# Reading an antibody interface on an XRE family regulator

A lone cysteine sits on a helix of this target, an XRE family transcriptional regulator from Desulfobacterales, with glutamates and a phenylalanine close by. The binder is an antibody Fv, numbered sequentially along each chain. All structures and binding outcomes here come from computation, not from experiment.

Target sequence: MARAPENFAETVKEVRQQLGLSQEELAHELGVSFSTINRWENRKTVPFKLARRQFEAFCERMKEQGKLA

Starting binder: VH: EVKLQESGGGLVQPGGSMKLSCVASGFTFSENGMSWVRQSPEKGLEWVAEIRSKSKNYATHYAESVKGKFIISRDDSKSRLYLQMNSLRAEDTGIYYCVLAESIFSGFDYWGQGTSVTVSS VL: DIQLTQSPAFMAASPGEKVTITCSVSSSIIRSFLHWYQQKSETSPKPWIYGSSNLDSGVPVRFSGSGSGTSYSLTISSMEAEDAATYYCQQSLRSPYTFGGGTKLEIK

Structure prediction before any mutation:
Amino acid sequence: MARAPENFAETVKEVRQQLGLSQEELAHELGVSFSTINRWENRKTVPFKLARRQFEAFCERMKEQGKLA
Amino acid sequence: EVKLQESGGGLVQPGGSMKLSCVASGFTFSENGMSWVRQSPEKGLEWVAEIRSKSKNYATHYAESVKGKFIISRDDSKSRLYLQMNSLRAEDTGIYYCVLAESIFSGFDYWGQGTSVTVSS
Amino acid sequence: DIQLTQSPAFMAASPGEKVTITCSVSSSIIRSFLHWYQQKSETSPKPWIYGSSNLDSGVPVRFSGSGSGTSYSLTISSMEAEDAATYYCQQSLRSPYTFGGGTKLEIK
Repeated sequence: MARAPENFAETVKEVRQQLGLSQEELAHELGVSFSTINRWENRKTVPFKLARRQFEAFCERMKEQGKLA
Repeated sequence: EVKLQESGGGLVQPGGSMKLSCVASGFTFSENGMSWVRQSPEKGLEWVAEIRSKSKNYATHYAESVKGKFIISRDDSKSRLYLQMNSLRAEDTGIYYCVLAESIFSGFDYWGQGTSVTVSS
Repeated sequence: DIQLTQSPAFMAASPGEKVTITCSVSSSIIRSFLHWYQQKSETSPKPWIYGSSNLDSGVPVRFSGSGSGTSYSLTISSMEAEDAATYYCQQSLRSPYTFGGGTKLEIK
């Protein structure tokens, strides 16, 4: 059972801000709703395993493109 | 339960070669990238090389200090990771660990017990 | 390359003292890529704190981690004899995945 990082909300927000994305733009990139991103960043929900993997895959692509610091 | 076990270390003269092996179990080896990390009193912990999973076309990356000398490789059918070390120098002396990170947001979650490499004349 | 500088290189603490170990990162990184390991003699490093502030399984709650950007720390609220070890920070953002030089912590 993979555990979610305790600071997932902060991680989502930091990644989004570093990439210069609004919550709506990040939602578009991930194929999820704006309200999903908003709930993640405001700690209203802990993402299900599949959603967390989607975010991790997005972050991996951004690392490969040199867009994350 | 993830388990990593290194072997193949020992004493070697400067200029010599050595091949390390790591057997892995308890996870889907072919879906995970793997790394080698070494430790010496002088340099502490130092990441050496990584080899990515099959889906990443087995891409490799090396620390500058070993580029051109070491070759990381893997055999997914045997769940084994390898490190071929050539042109060894005293600075390559240390304990070599096989390591796995479960997530890009975690460090190296699993470490083997290490195998000792001594390069001495 | 991202360089990590740990301070102090060595310290000793009496039982019950608060201990703080710092890790300075040469360029700002997202805190989720900063990790800590504990190593005792004759053993491999053990994951201790991941993503700057998350305790690994089995780590006593007297340990905590904090920081962001270029400055991170590991804190022991009340030193115990079993906490004597060497602690390393590490970044996983981009290769080479560098480690700090370590902080050797002894009990007085």

At the start, heavy-chain I104 and F105 rest against that cysteine, target C59. The light chain reaches the target's N-terminal loop, the helix carrying T11 and E14, and the C-terminal end. Each trial mutates the incumbent, the best design so far, and is compared with it.

## The heavy-chain loops and their surroundings

What follows from heavy-chain R52A + F105R with light-chain D56Y? Predicted binding is greatly reduced, and the complex cannot be modelled reliably. In the incumbent, R52 forms salt bridges with target E60 and E64, D56 pairs with target R3, and F105 lies against target T11, F55, E56 and C59. Putting a charge in that partly nonpolar patch may be costly, but any of the mutations could be responsible.

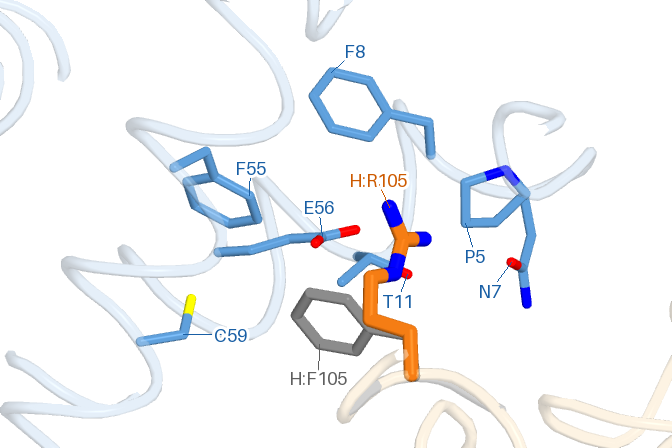
Heavy-chain F105R is overlaid on the incumbent's pose near target T11, F55, E56 and C59, with old side chains gray, new ones orange and target residues blue. Here and below, any dashes link polar atoms that lie close in one sampled model; the text follows the consensus of the predictions, so the two can differ.

How does heavy-chain S103G + D109N fare? Predicted binding is improved, and the pair is kept. Position 103 in CDR-H3 gives up a hydrogen bond to target E56 and only grazes target A2, while N109 newly brushes target R3. Heavy-chain S106 gains a backbone hydrogen bond to R3, and light-chain N54 meets target P5. Glycine's flexibility or the lost charge may help the loop settle, though their effects cannot be separated.

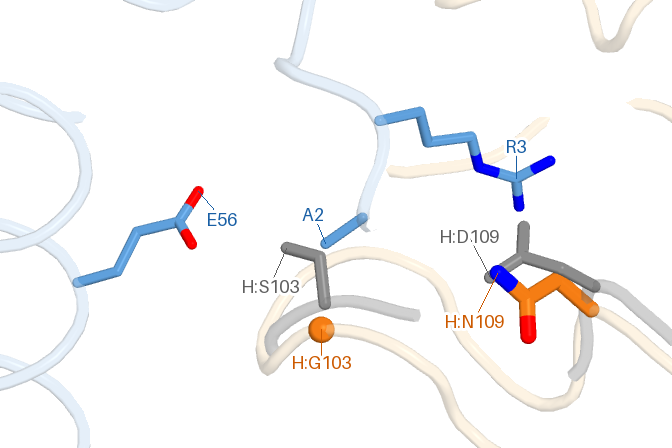
Heavy-chain S103G + D109N is shown with target A2, R3 and E56.

## CDR-L3 and CDR-L1

What does light-chain S92G do? It leaves predicted binding essentially unchanged, so serine stays. Both residues hydrogen-bond to target K63 through their backbone, which suggests that the serine hydroxyl contributes little.

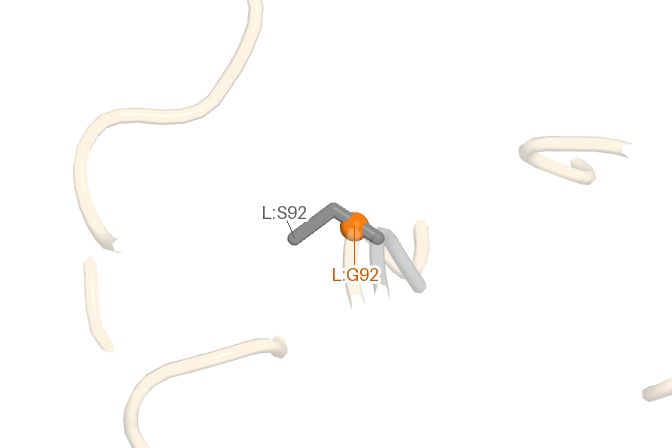
Light-chain S92G is shown with no target residue close enough to draw.

And light-chain L93I, next door? This improves predicted binding and enters the incumbent. Leucine touches target L68 and A69; isoleucine keeps both and adds target K63. Light-chain I29 also reaches A69, although light-chain F33 loses L68. Branching nearer the backbone may fit this corner better than leucine's shape does.

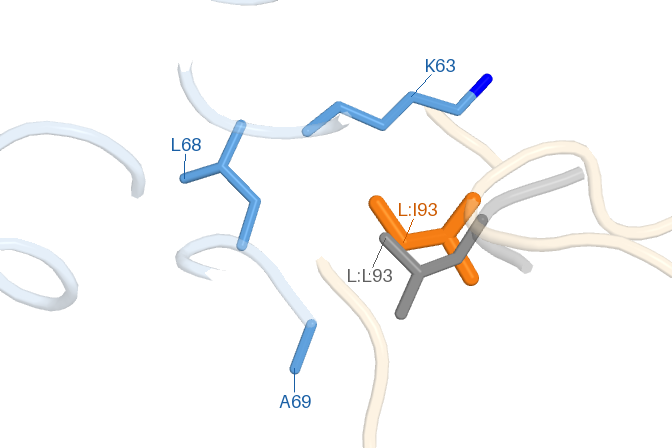
Light-chain L93I appears beside target K63, L68 and A69.

Does light-chain R31K make a difference? Predicted binding is about the same, and arginine remains. R31 lies against target E10 and E14 and forms a salt bridge with E14. Lysine bridges to E10 instead and holds E14 through a backbone hydrogen bond, apparently an even trade between acidic partners.

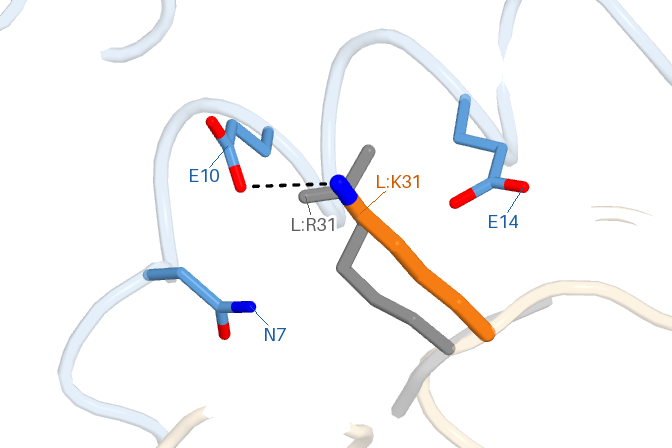
Light-chain R31K is drawn with target N7, E10 and E14.

What about heavy-chain N32H with light-chain R31K + I93A? The combination gives improved predicted binding, and all three mutations carry forward. Heavy-chain position 32 has no lasting target contact before or after, and K31 again bridges to target E10. A93 retains only target A69, while light-chain F33 gains target K63 and L68, the very residues isoleucine gives up. Alanine may make room for the ring, but this trial does not isolate it.

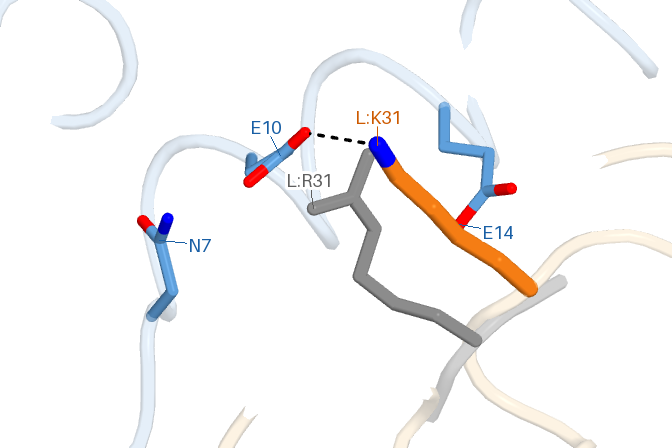
Light-chain R31K, one of this trial's mutations, is shown near target N7, E10 and E14.

How does the design respond to heavy-chain L100I with light-chain I29N? Predicted binding drops sharply, with no dependable placement of the binder, and both are discarded. L100 makes no persistent target contact, whereas I29 touches target A69. A polar asparagine could unsettle CDR-L1, or isoleucine could distort the base of CDR-H3; the contacts cannot decide between them.

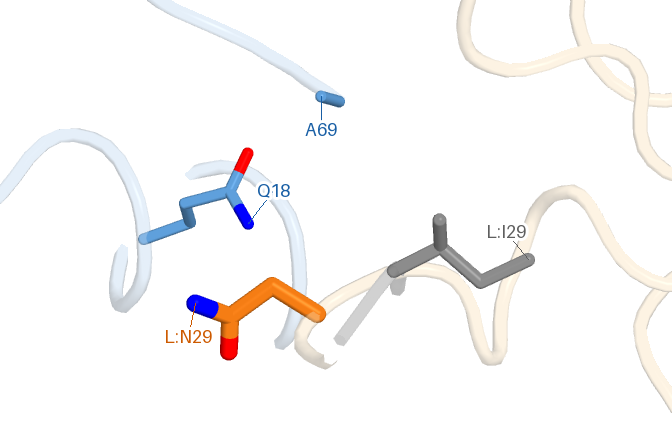
Light-chain I29N is superimposed on the incumbent's pose beside target Q18 and A69.

What comes of heavy-chain R52K with light-chain I30L + K31R? Predicted binding is effectively unchanged, and the incumbent stands. K52 loses arginine's salt bridge to target E64 and only skims E60. L30 keeps target E14 and the backbone-to-backbone hydrogen bond with A69, adding V15, Q18 and L68. R31 moves the salt bridge from target E10 back to E14. The gains and losses may cancel, or each may matter little.

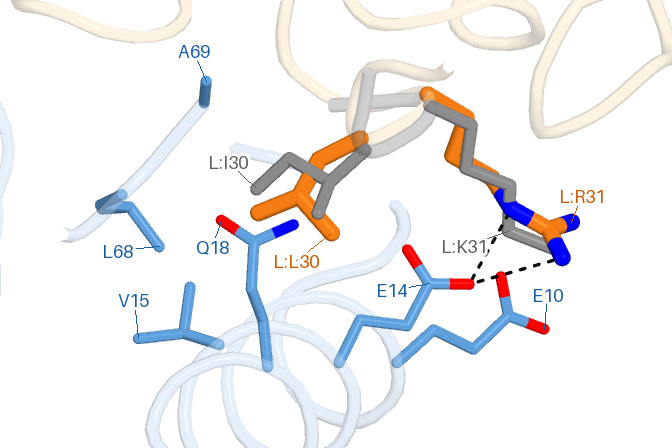
Light-chain I30L + K31R is shown among target E10, E14, V15, Q18, L68 and A69.

## Along the target's N-terminal stretch

What is the effect of light-chain S32T + Y50A? Predicted binding is reduced, so neither is kept. T32 touches target T11 but lacks serine's hydrogen bond to it. Framework Y50 lies against target R3 and hydrogen-bonds to the backbone of A4, and alanine does neither. Heavy-chain I104 also loses target E56 and K63. Removing the ring is a plausible cause, though threonine may share the blame.

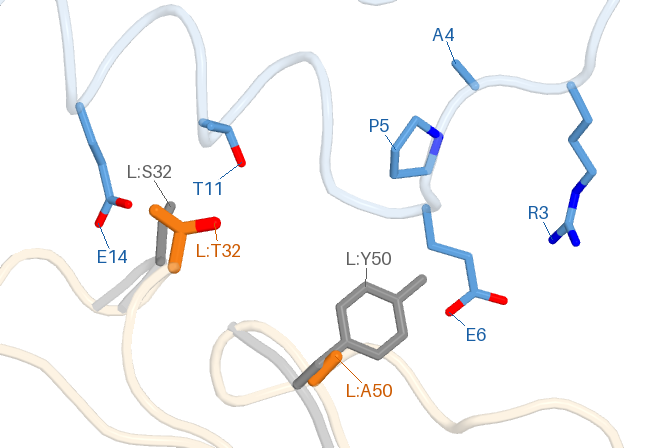
Light-chain S32T + Y50A is drawn with target R3, A4, P5, E6, T11 and E14.

Where does heavy-chain E102A with light-chain D56A lead? To no real change in predicted binding, and the incumbent is retained. A102 still touches target M1 but loses glutamate's contact and hydrogen bond with A2. A56 gives up the salt bridge to target R3. These polar links may be worth little because water competes for them near the end of a chain.

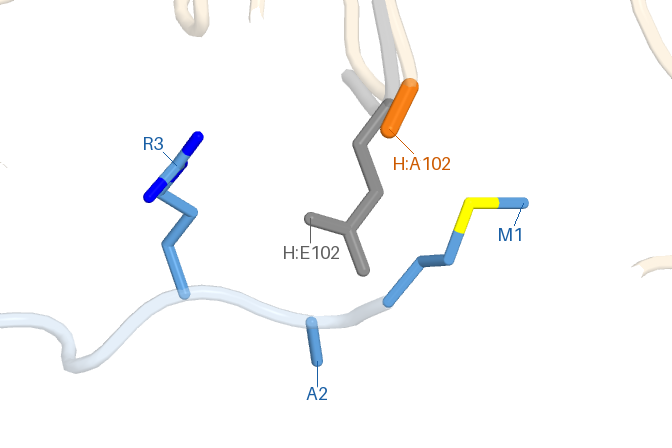
Heavy-chain E102A appears with target M1, A2 and R3.

How about heavy-chain E102I + Y110K? Predicted binding again stays about level, and the pair is set aside. I102 loses hold of target M1 and A2, and K110 lacks tyrosine's faint contact with M1. Light-chain Y50 also loses its hydrogen bond to target A4. Together with the previous trial, this suggests that gripping the target's first two residues is optional.

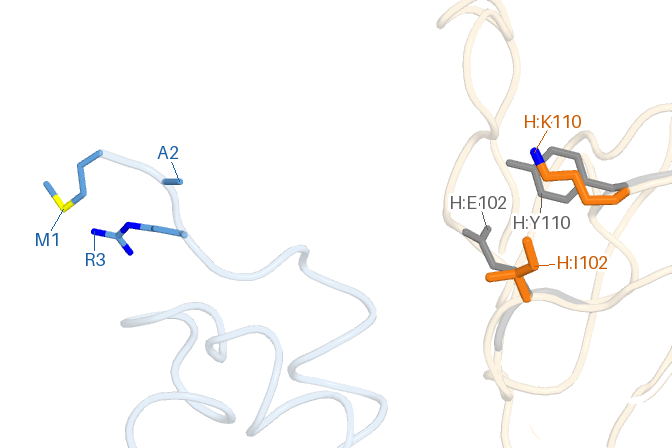
Heavy-chain E102I + Y110K is shown near target M1, A2 and R3.

## Across the target's helices

What happens with heavy-chain R52K and light-chain K31S + S92D? Predicted binding is improved, and this becomes the incumbent. K52 loses the salt bridge to target E64, while heavy-chain K56 gains one to E60. S31 gives up lysine's bridge to target E10 but hydrogen-bonds to E14 through both backbone and side chain. D92 keeps the backbone bond to target K63. Its negative charge might suit that lysine, but no salt bridge appears, and no single mutation can take the credit.

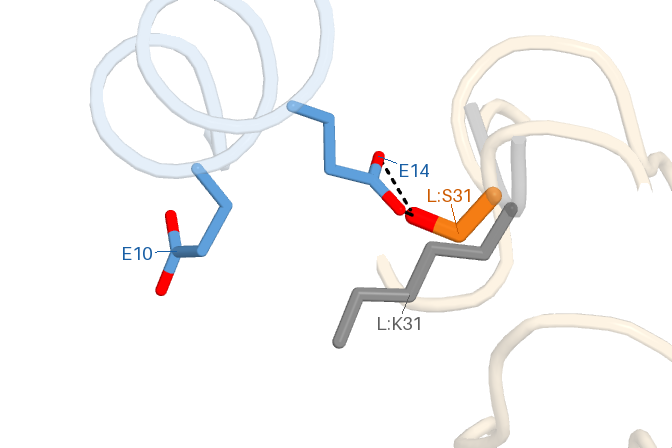
Light-chain K31S is drawn beside target E10 and E14.

What does light-chain F33I do on its own? It causes a large reduction in predicted binding, and phenylalanine stays. The ring lies against target K63, L68 and A69, whereas isoleucine only grazes K63 and A69. Small gains by light-chain I29 and S32 do not compensate. A broad, flat side chain seems necessary to span the lysine's carbon chain and the nonpolar C-terminal residues.

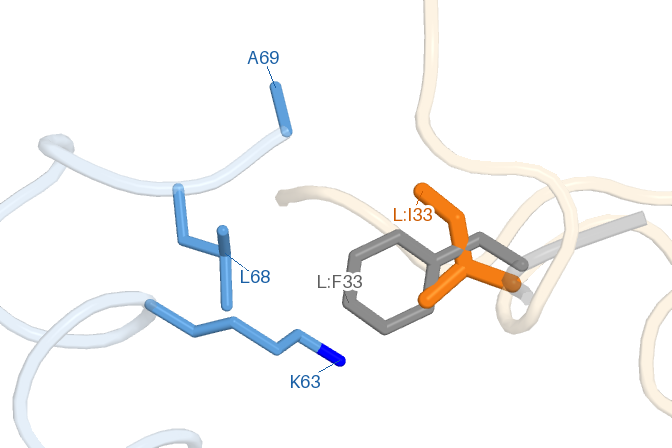
Light-chain F33I is shown with target K63, L68 and A69.

How does heavy-chain I104R with light-chain I30N + D56W turn out? Predicted binding is severely reduced, the modelled arrangement is too uncertain to read, and the mutations are dropped. In the incumbent, I104 covers target E56, C59, E60 and K63, I30 covers target E14, Q18, L68 and A69, and D56 just reaches target R3. Making two well-packed isoleucines polar probably hurts, even with glutamates available to the arginine, though the bulky tryptophan could also contribute.

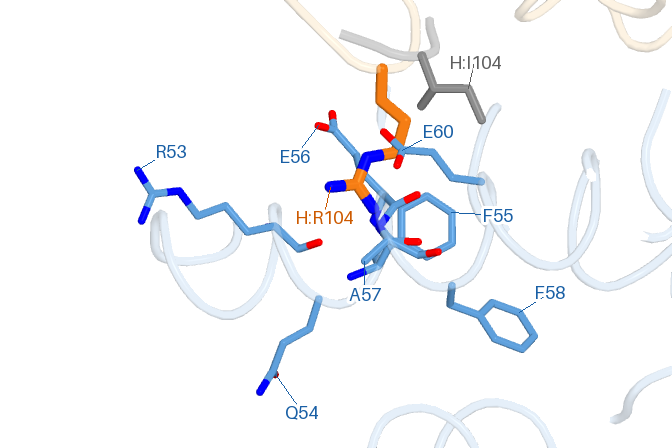
Heavy-chain I104R is overlaid on the incumbent's pose near target F55, E56, F58 and E60.

## The light-chain framework

What does light-chain Y50W bring? Improved predicted binding, so tryptophan is adopted. Tyrosine by now makes only glancing contact with target R3, while tryptophan lies against both R3 and P5. Light-chain I30 and S32 add contacts with target V15 and T11, respectively, though light-chain N54 loses a hydrogen bond to the backbone of target N7. The larger ring probably offers more surface to arginine and proline, both common partners of aromatic rings.

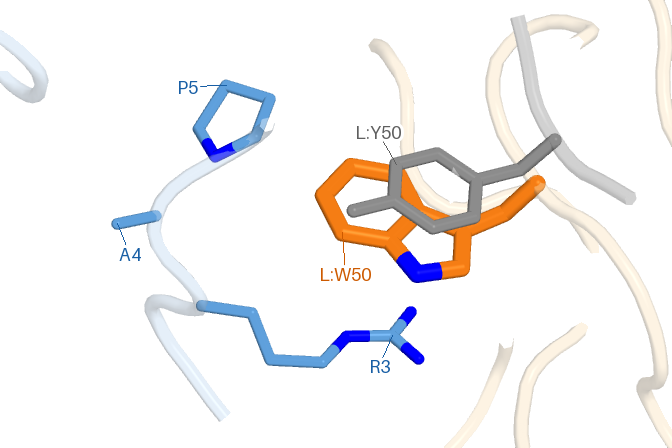
Light-chain Y50W appears beside target R3, A4 and P5.

## What this target wants

The best design overall carries heavy-chain N32H + R52K + S103G + D109N and light-chain R31S + Y50W + S92D + L93A. Its predicted binding is greatly improved over the start, and its interface is modelled with confidence.

Final binder: VH: EVKLQESGGGLVQPGGSMKLSCVASGFTFSEHGMSWVRQSPEKGLEWVAEIKSKSKNYATHYAESVKGKFIISRDDSKSRLYLQMNSLRAEDTGIYYCVLAEGIFSGFNYWGQGTSVTVSS VL: DIQLTQSPAFMAASPGEKVTITCSVSSSIISSFLHWYQQKSETSPKPWIWGSSNLDSGVPVRFSGSGSGTSYSLTISSMEAEDAATYYCQQDARSPYTFGGGTKLEIK

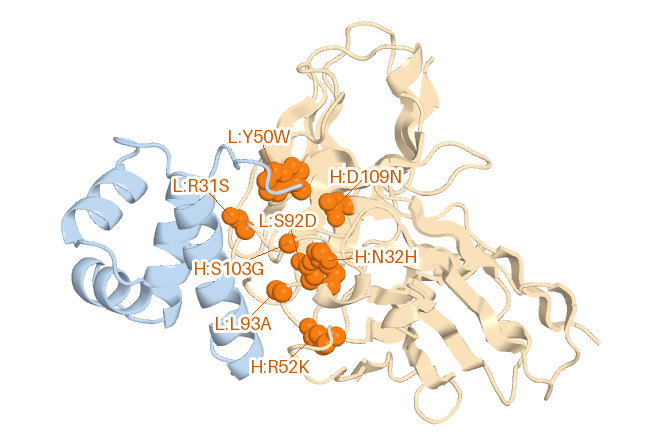
The whole final complex shows the target in pale blue, the binder in pale orange and side chains that differ from the start as orange spheres.

The predictions most clearly favor two light-chain aromatics, each tested alone: phenylalanine at 33 against target K63, L68 and A69, and tryptophan at 50 against target R3 and P5. They also favor keeping heavy-chain I104 and F105 around target C59, and nonpolar residues at light-chain 29 and 30, although that evidence comes from combined mutations.

Polar contacts surround this packing in the final model. Heavy-chain K56 pairs with target E60 and E64, light-chain S31 and S32 hydrogen-bond to target E14 and T11, and CDR-L2 hydrogen-bonds to target N7. The favored design also has small residues at heavy-chain 103 and light-chain 93. There is latitude at heavy-chain 102, at light-chain 31, which needs no positive charge, and at light-chain 92, which binds through its backbone.

The predictions argue against trading the ring at light-chain 33 for a smaller branched side chain and, less directly, against stripping light-chain 50 to alanine or putting charged or polar residues in the nonpolar positions.